Recognition of the Ribonuclease Z Surface by a Nanobody

The target surface covered by this binder combines greasy and acidic features. A helical stretch presents L98, M101 and L108 alongside the acids E94 and E105. Beside it, a strand and neighboring loops offer A88, A89, I86 and P90, with exposed backbone at S83 and D84. The target is Ribonuclease Z from a Flavobacteriales bacterium, possibly a single domain of it, and the binder is a nanobody. All structures and binding effects described here were computed, and none has been tested by experiment. Numbering runs sequentially along each chain, so it does not follow antibody conventions.

Target sequence: MKCTKTSSATIVEPKKQSITEIFTDFKIIYDDIATNNIILNLSHLENINNKNLSLFSKLIKKHKKNKKSFVLIVNETYLNKLSDEITAAPTLTEAKDLVEMEEIERDLGF

Starting nanobody: QVQLQESGGGLVQPGGSLRLSCAASGTIYRLYNMGWYRQAPGKERELVASIKGYQKINYAESVEGRFTISRDNVKNTLYLQMNSLKPEDTAMYYCRDELLGSWGQGTQVTVSS

Here is the predicted structure of the unmutated complex.
């Protein structure tokens, strides 16, 4: 699981693994990146839905409560199925845009 | 600040269709949190449709199933496809950047026989 630090976020690039294996590895590293905005790249996974993403729900809620962004990269074909509690984008460029917009919203006190 | 310019309004008969466009200038990223509003003569401006991020879309009850909001990030343009138009849809239509509070100048839609 590769992590790339940028000025705006830590970009997490899982290997070609199942979502359960990705979640297991992600938990191991979470404390090291918990103070950063996070972009988790799941764009290679098929059949993304609310059920299989529920593994991440507790960490996503915790991370957002600490006023940091948690954005998933998910293939465009699955985006319209995701609940409002999941913030997702179809590409890395658009995920970085969401992080920036969420920081602007937080800075404005919304 | 983003500049917003609406187009695509006009005169149409009941049951007809129009597609409104809202061209945003300044940046390709500023369509994150957008809305379409309308204001009929003598009425207050009301939300018609909104889009936030890549998955959160909402419609006013009066237009649901007839109108579709969308955007094209390559063209930096927000759209409102309006089908099955009714006389009560007659209004000035505005796009808005909800994050920055910026409004376009509006485009008139008139539905009459």
């Amino acid at each position: 699981m590769k992590c790339t630090k940028t000025s705006s976020a830590t970009i997490v690039e899982p290997k070609k693994q199942s979502i359960t294996e990705i979640f297991t590895d992600f938990k191991i590293i979470y404390d090291d990146i918990a103070t950063n905005n996070i972009i988790l790249n799941l764009s290679h996974l098929e059949n993304i839905n609310n059920k299989n993403l529920s593994l991440f729900s507790k960490l996503i809620k915790k991370h957002k409560k600490n006023k940091k962004s948690f954005v998933l990269i998910v293939n465009e074909t699955y985006l319209n199925k995701l609940s409002d509690e999941i913030t997702a984008a179809p590409t890395l460029t658009e995920a970085k845009d969401l992080v920036e917009m969420e920081e602007i919203e937080r800075d404005l006190g919304f | 600040q983003v500049q917003l310019q609406e187009s695509g309004g006009g005169l149409v008969q009941p049951g007809g269709s129009l597609r409104l466009s809202c061209a945003a200038s300044g940046t390709i990223y500023r369509l994150y949190n957008m809305g379409w509003y309308r204001q009929a003569p003598g009425k207050e401006r009301e939300l018609v449709a909104s889009i936030k991020g890549y998955q959160k879309i909402n419609y006013a009850e009066s237009v649901e199933g007839r109108f579709t909001i969308s955007r094209d990030n390559v063209k930096n343009t927000l759209y409102l496809q309006m089908n099955s138009l009714k006389p009560e849809d007659t209004a000035m239509y505005y796009c808005r950047d909800e994050l920055l509070g910026s409004w376009g100048q509006g485009t008139q839609v008139t539905v009459s026989s």

In the starting model, binder Y32 lay against target L98, M101 and E105, and Y54 covered A89, P90, E94 and L98. Binder K52 formed a salt bridge with target E105. Each variant below is compared with the working design, meaning the best design reached by that point.

1. The first variant joined two mutations, Y29→P/L99→V. Y29, in CDR1, had no steady contact with the target, while L99, in CDR3, packed against target E105 and L108. Together the changes were predicted to be harmless, with no real gain or loss, and the working design was kept. Neither new side chain could be placed reliably in the model. Valine is slightly smaller than leucine but equally nonpolar, which may be why position 99 tolerated it.

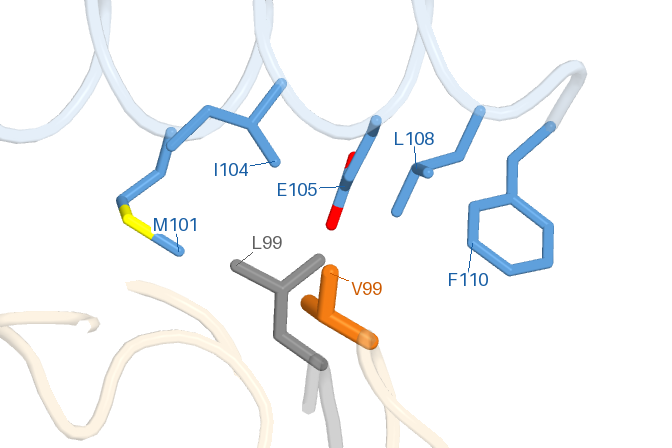
L99→V on the binder, with the old side chain in gray, the new one in orange and target residues M101, I104, E105, L108 and F110 in blue. Each close-up shows one of several predicted models, with close polar atoms joined by dashes; the text counts only contacts that most of the models share.

2. The next variant was Y29→D/Y32→I, both in CDR1. Y29 still lacked a steady partner, whereas Y32 rested on target L98, M101 and E105. Predicted affinity decreased, and the working design stayed as it was. The model gave no trustworthy placement for either replacement. Isoleucine lacks the aromatic ring of tyrosine, and aspartate brings a negative charge near an acidic surface. Either could have contributed, and this pair cannot separate them.

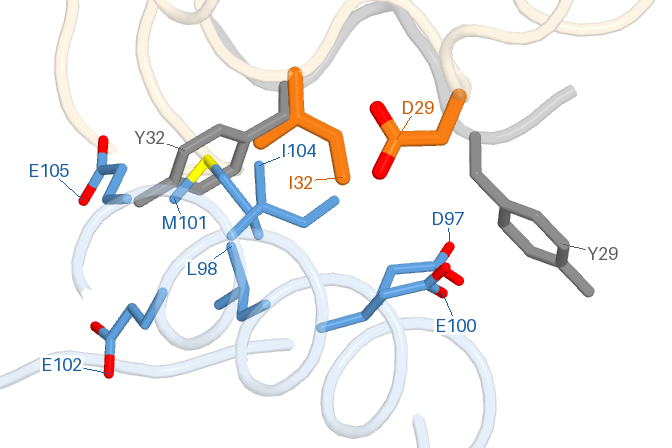
Y32→I and Y29→D on the binder, near target residues D97, L98, E100, M101, E102, I104 and E105.

3. K56→R changed a CDR2 lysine that packed on target D84 and hydrogen-bonded to its backbone. The mutation was predicted to be harmless, leaving the modelled interface about as good as before, and it was not carried forward. The arginine had no confident position, so its contacts are unknown. Both side chains are long and positively charged, which probably explains the similar result beside an acidic residue.

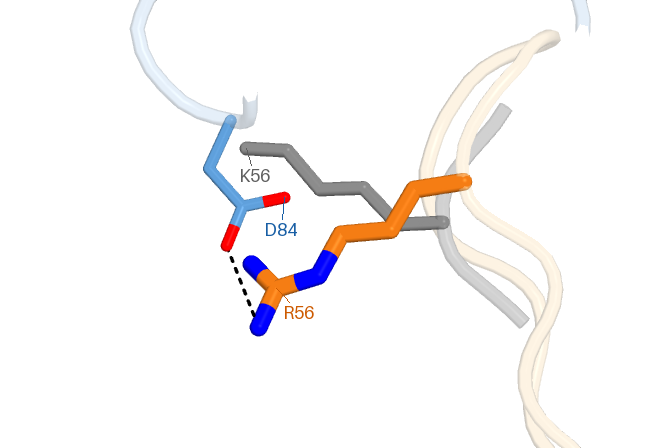
K56→R on the binder, beside target residue D84.

4. Q55→N shortened a CDR2 side chain that hydrogen-bonded to the backbone of target S83, I86 and A88. The modelled interface improved, and N55 entered the working design. The asparagine kept hydrogen bonds to the backbone of I86 and A88 and packed on L79 and A88. Elsewhere, Y29 now packed on I104, and K56 hydrogen-bonded to T87 while lying near the like-charged target K64. Asparagine probably suits the site because it keeps the amide group on a shorter side chain.

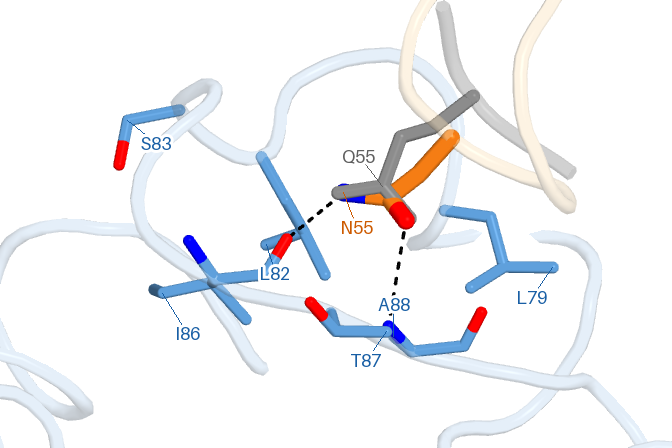
Q55→N on the binder, among target residues L79, L82, S83, I86, T87 and A88.

5. N55→Y put a large aromatic residue at the same CDR2 position, where N55 packed on target L79 and A88 and hydrogen-bonded to the backbone of I86 and A88. The mutation was predicted to be strongly harmful, and N55 was retained. No reliable pose emerged for the tyrosine. It is much bulkier than asparagine and has no amide, so it probably could not replace the compact polar contact.

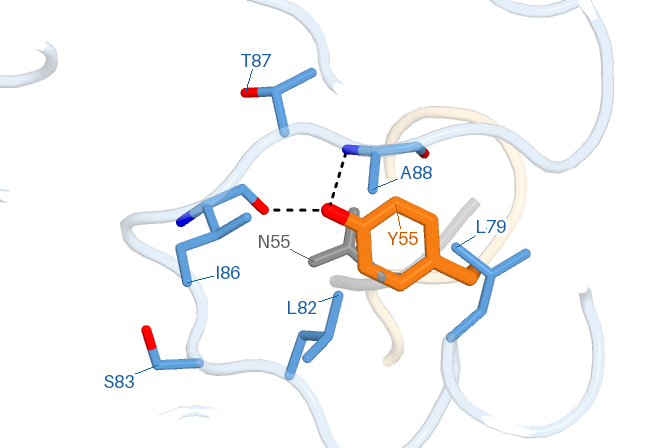
N55→Y on the binder, among target residues L79, L82, S83, I86, T87 and A88.

6. R30→K/Y54→F paired a CDR1 change with one in CDR2. R30 packed on target D97 and formed a salt bridge with it, while Y54 covered A89, P90, E94 and L98. Predicted affinity increased, and both mutations joined the working design. K30 kept the salt bridge, and F54 kept all four of its predecessor's contacts. Around them, Y32 gained packing and a hydrogen bond with D97 but left M101, and N33 gained a hydrogen bond to E105. Y29 lost I104, and N55 lost L79. Phenylalanine's less polar ring may suit the largely nonpolar patch, but this pair alone does not show which mutation helped.

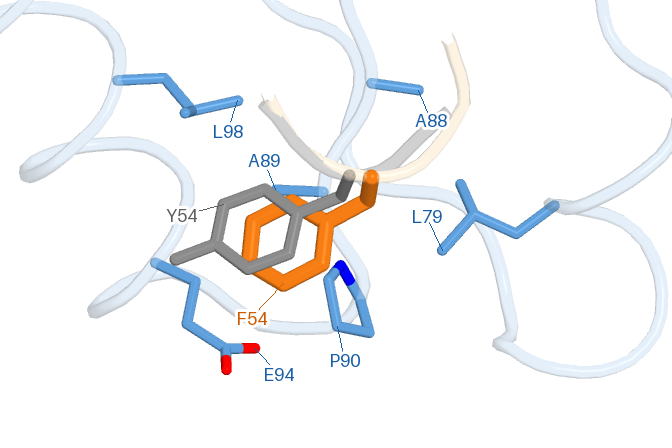
Y54→F on the binder, against target residues L79, A88, A89, P90, E94 and L98.

7. N55→H tried a different polar side chain. In the working design, N55 packed on target L82 and hydrogen-bonded to the backbone of S83, I86 and A88. Predicted affinity was essentially unchanged, so asparagine stayed. The histidine packed on L79 and L82 and hydrogen-bonded to the backbone of L82 and I86. Its ring is larger than asparagine's side chain but can still form hydrogen bonds, which likely made the exchange tolerable.

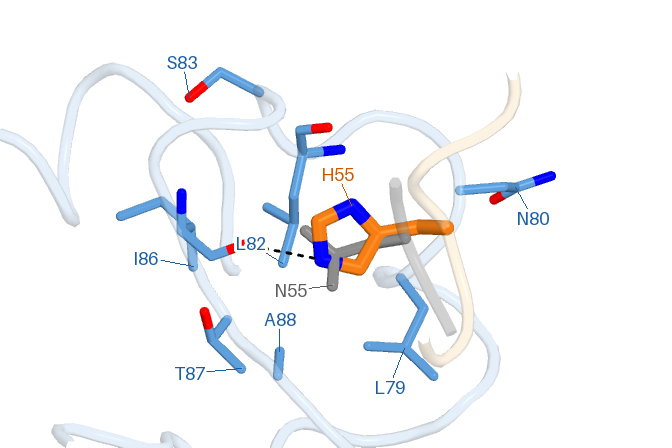
N55→H on the binder, among target residues L79, N80, L82, S83, I86, T87 and A88.

8. L99→A trimmed the CDR3 leucine, which now packed on target I104 and E105. This was predicted to be harmful, and leucine was kept. A99 still packed on E105 but no longer reached I104, although Y29 picked up a contact with I104. The likely cause is size: alanine offers much less nonpolar surface than leucine.

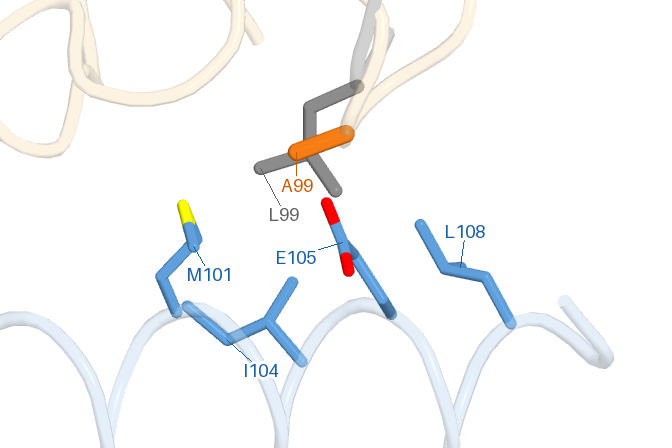
L99→A on the binder, near target residues M101, I104, E105 and L108.

9. L99→R replaced the same leucine, with its contacts to target I104 and E105, by a long, positively charged side chain. The modelled interface deteriorated badly, and the mutation was dropped. R99 packed on M101 and E105, and Y32 gained M101, but N33 lost its hydrogen bond to E105. Despite the nearby acid, no salt bridge appeared for the arginine. A charged group is probably a poor substitute for leucine beside nonpolar I104.

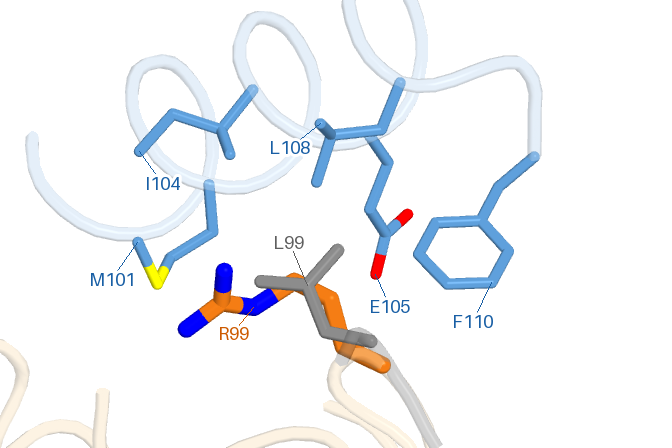
L99→R on the binder, near target residues M101, I104, E105, L108 and F110.

10. L100→Y altered the neighboring CDR3 residue, a leucine with no steady target contact. The mutation was predicted to be helpful, and Y100 was carried forward. The new tyrosine made only a marginal contact with target I104. That is too little to explain the gain, so its cause remains open.

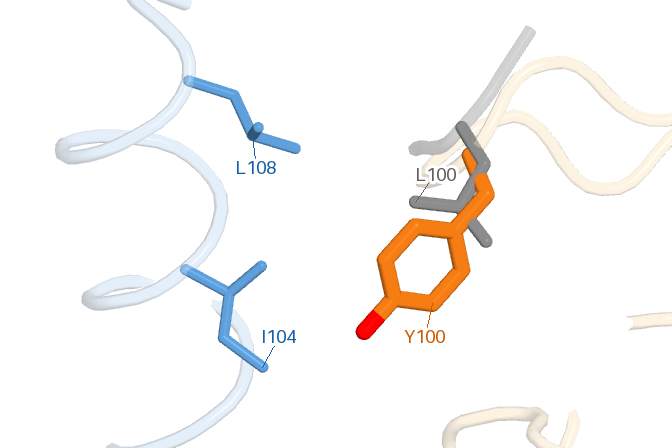
L100→Y on the binder, with target residues I104 and L108.

11. Y29→D returned to CDR1, this time as a single mutation. Y29 now packed on target D97, E100, M101 and I104, and hydrogen-bonded to E100 and to the backbone of D97. Even so, predicted affinity barely moved, and Y29 was kept. The aspartate had no steady target contact. The lost contacts would suggest a penalty, so the contacts do not explain this neutral result.

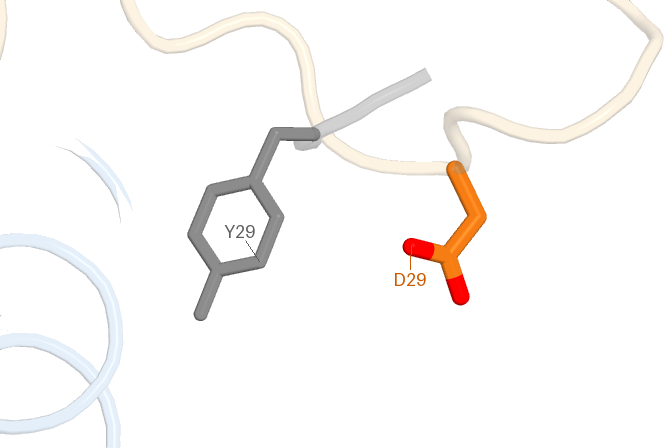
Y29→D on the binder, with the old binder laid onto the new pose and no target residue close enough to be drawn.

12. Y32→K/F54→K exchanged two aromatic residues for lysines. Y32 packed on target D97 and L98 and hydrogen-bonded to D97, while F54 covered A89, P90, E94 and L98. The pair was predicted to be severely harmful, and neither mutation was adopted. Neither lysine had a confident pose. The likely problem is the loss of two aromatic surfaces, which nearby acids did not offset, though the share of each mutation is unresolved.

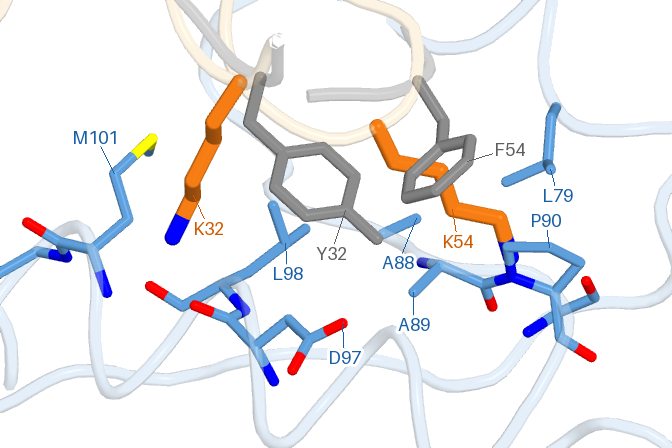
F54→K and Y32→K, with the variant laid onto the earlier design's pose and target residues V74, L79, A88, A89, P90, D97, L98, M101 and E102 shown.

13. N55→I removed the polar group at the CDR2 position that packed on target L82 and hydrogen-bonded to the backbone of S83, I86 and A88. Predicted affinity decreased, and N55 remained. I55 packed on L82 and I86 but made none of those hydrogen bonds. K56 also lost its packing and hydrogen bond with T87, along with its proximity to K64. Isoleucine's side chain cannot hydrogen-bond, which probably accounts for at least part of the loss.

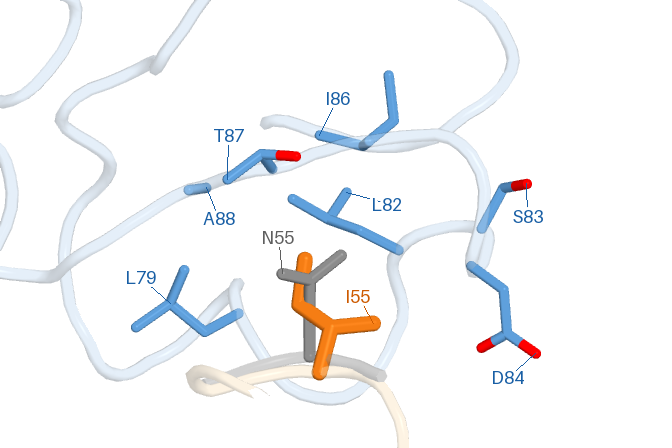
N55→I on the binder, among target residues L79, L82, S83, D84, I86, T87 and A88.

14. Y32→S cut back the CDR1 tyrosine that packed on target D97 and L98 and hydrogen-bonded to D97. The modelled interface deteriorated sharply, so Y32 was retained. S32 packed only on M101. Serine keeps a hydroxyl but loses the aromatic ring, suggesting that the ring's surface matters here.

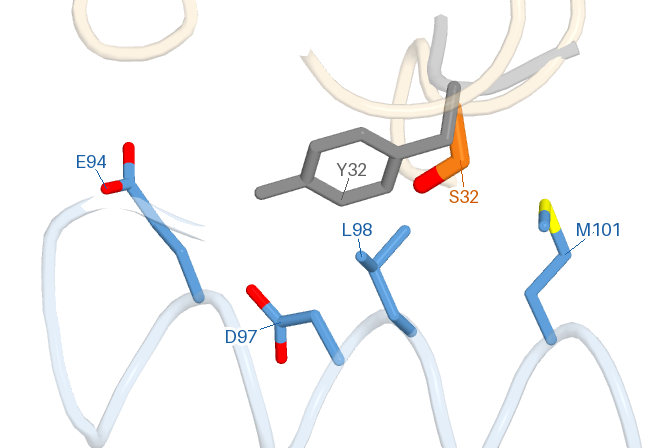
Y32→S on the binder, near target residues E94, D97, L98 and M101.

15. Y29→Q tested an uncharged polar residue in place of the tyrosine that contacted target D97, E100, M101 and I104. It was predicted to be harmless, neither better nor worse to any clear degree, and the working design did not change. Q29 made no steady target contact. As with aspartate, the modelled contacts of Y29 seem to contribute little to the predicted affinity, for reasons they do not reveal.

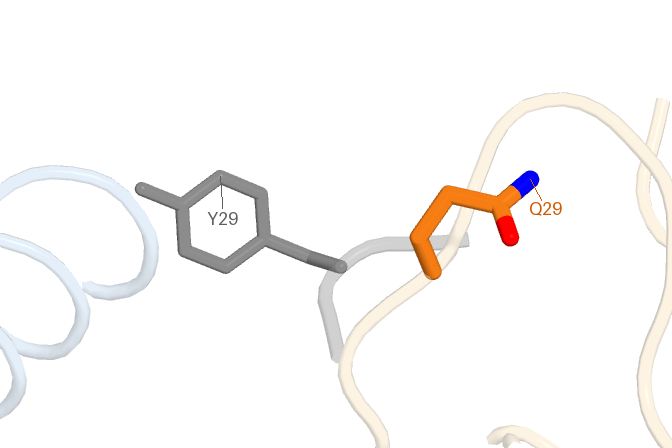
Y29→Q on the binder, with the old binder laid onto the new pose and no target residue close enough to be drawn.

16. F54→W enlarged the CDR2 aromatic that packed on target A89, P90, E94 and L98. The mutation was predicted to be harmful, and phenylalanine was kept. W54 held A89, P90 and E94 but lost L98, while Y32 gained M101. Tryptophan's greater bulk probably suits this patch less well.

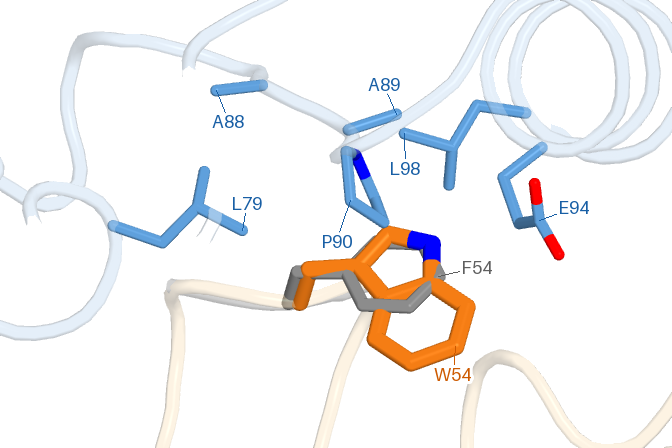
F54→W on the binder, against target residues L79, A88, A89, P90, E94 and L98.

17. F54→Y restored the tyrosine of the starting nanobody, at a position where F54 packed on target A89, P90, E94 and L98. Predicted affinity decreased, and F54 stayed. Y54 kept all four contacts, but K30 lost its salt bridge with D97, and Y32 lost its packing and hydrogen bond there. The added hydroxyl may be unwelcome in this mostly nonpolar patch.

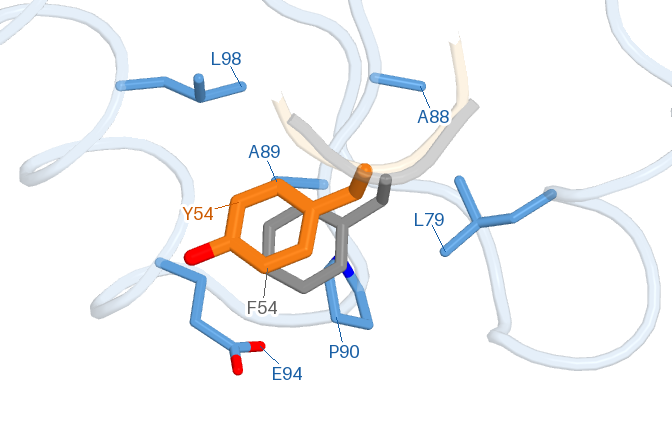
F54→Y on the binder, against target residues L79, A88, A89, P90, E94 and L98.

The best design overall was therefore the one carrying R30→K, Y54→F, Q55→N and L100→Y. Its predicted affinity was far better than that of the starting nanobody, and its modelled interface carried moderate confidence.

Final nanobody: QVQLQESGGGLVQPGGSLRLSCAASGTIYKLYNMGWYRQAPGKERELVASIKGFNKINYAESVEGRFTISRDNVKNTLYLQMNSLKPEDTAMYYCRDELYGSWGQGTQVTVSS

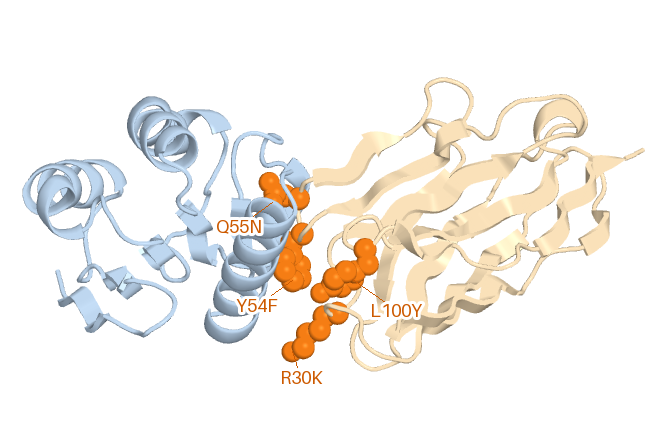
The whole final complex, with the target in pale blue, the binder in pale orange and the side chains that differ from the start as orange spheres.

What this target wants from a binder, according to the predictions, is aromatic and nonpolar surface at a few positions, joined by a compact polar contact. Position 32 favors tyrosine, beside target D97 and L98: serine was strongly harmful, and isoleucine and lysine fared poorly in paired variants. Position 54 favors phenylalanine against A89, P90, E94 and L98. Tyrosine and tryptophan were each worse there, and lysine failed alongside a change at 32.

Position 55 favors a small side chain that can hydrogen-bond to the backbone around S83, I86 and A88. Asparagine improved on glutamine, histidine was tolerated, and isoleucine and especially tyrosine are best avoided. Position 99 favors a nonpolar side chain of leucine's size near I104 and E105. Alanine was too small and arginine much worse, while valine was tolerated in a paired variant.

Positive charge has its place at the edges. K30 pairs with D97 and K52 with E105, although K52 was never varied and the effect of R30→K was not isolated. At position 56, lysine and arginine were predicted to be about equal. Position 29 is permissive, since aspartate and glutamine each matched tyrosine. Tyrosine at 100 is favored, but its modelled contacts do not show why.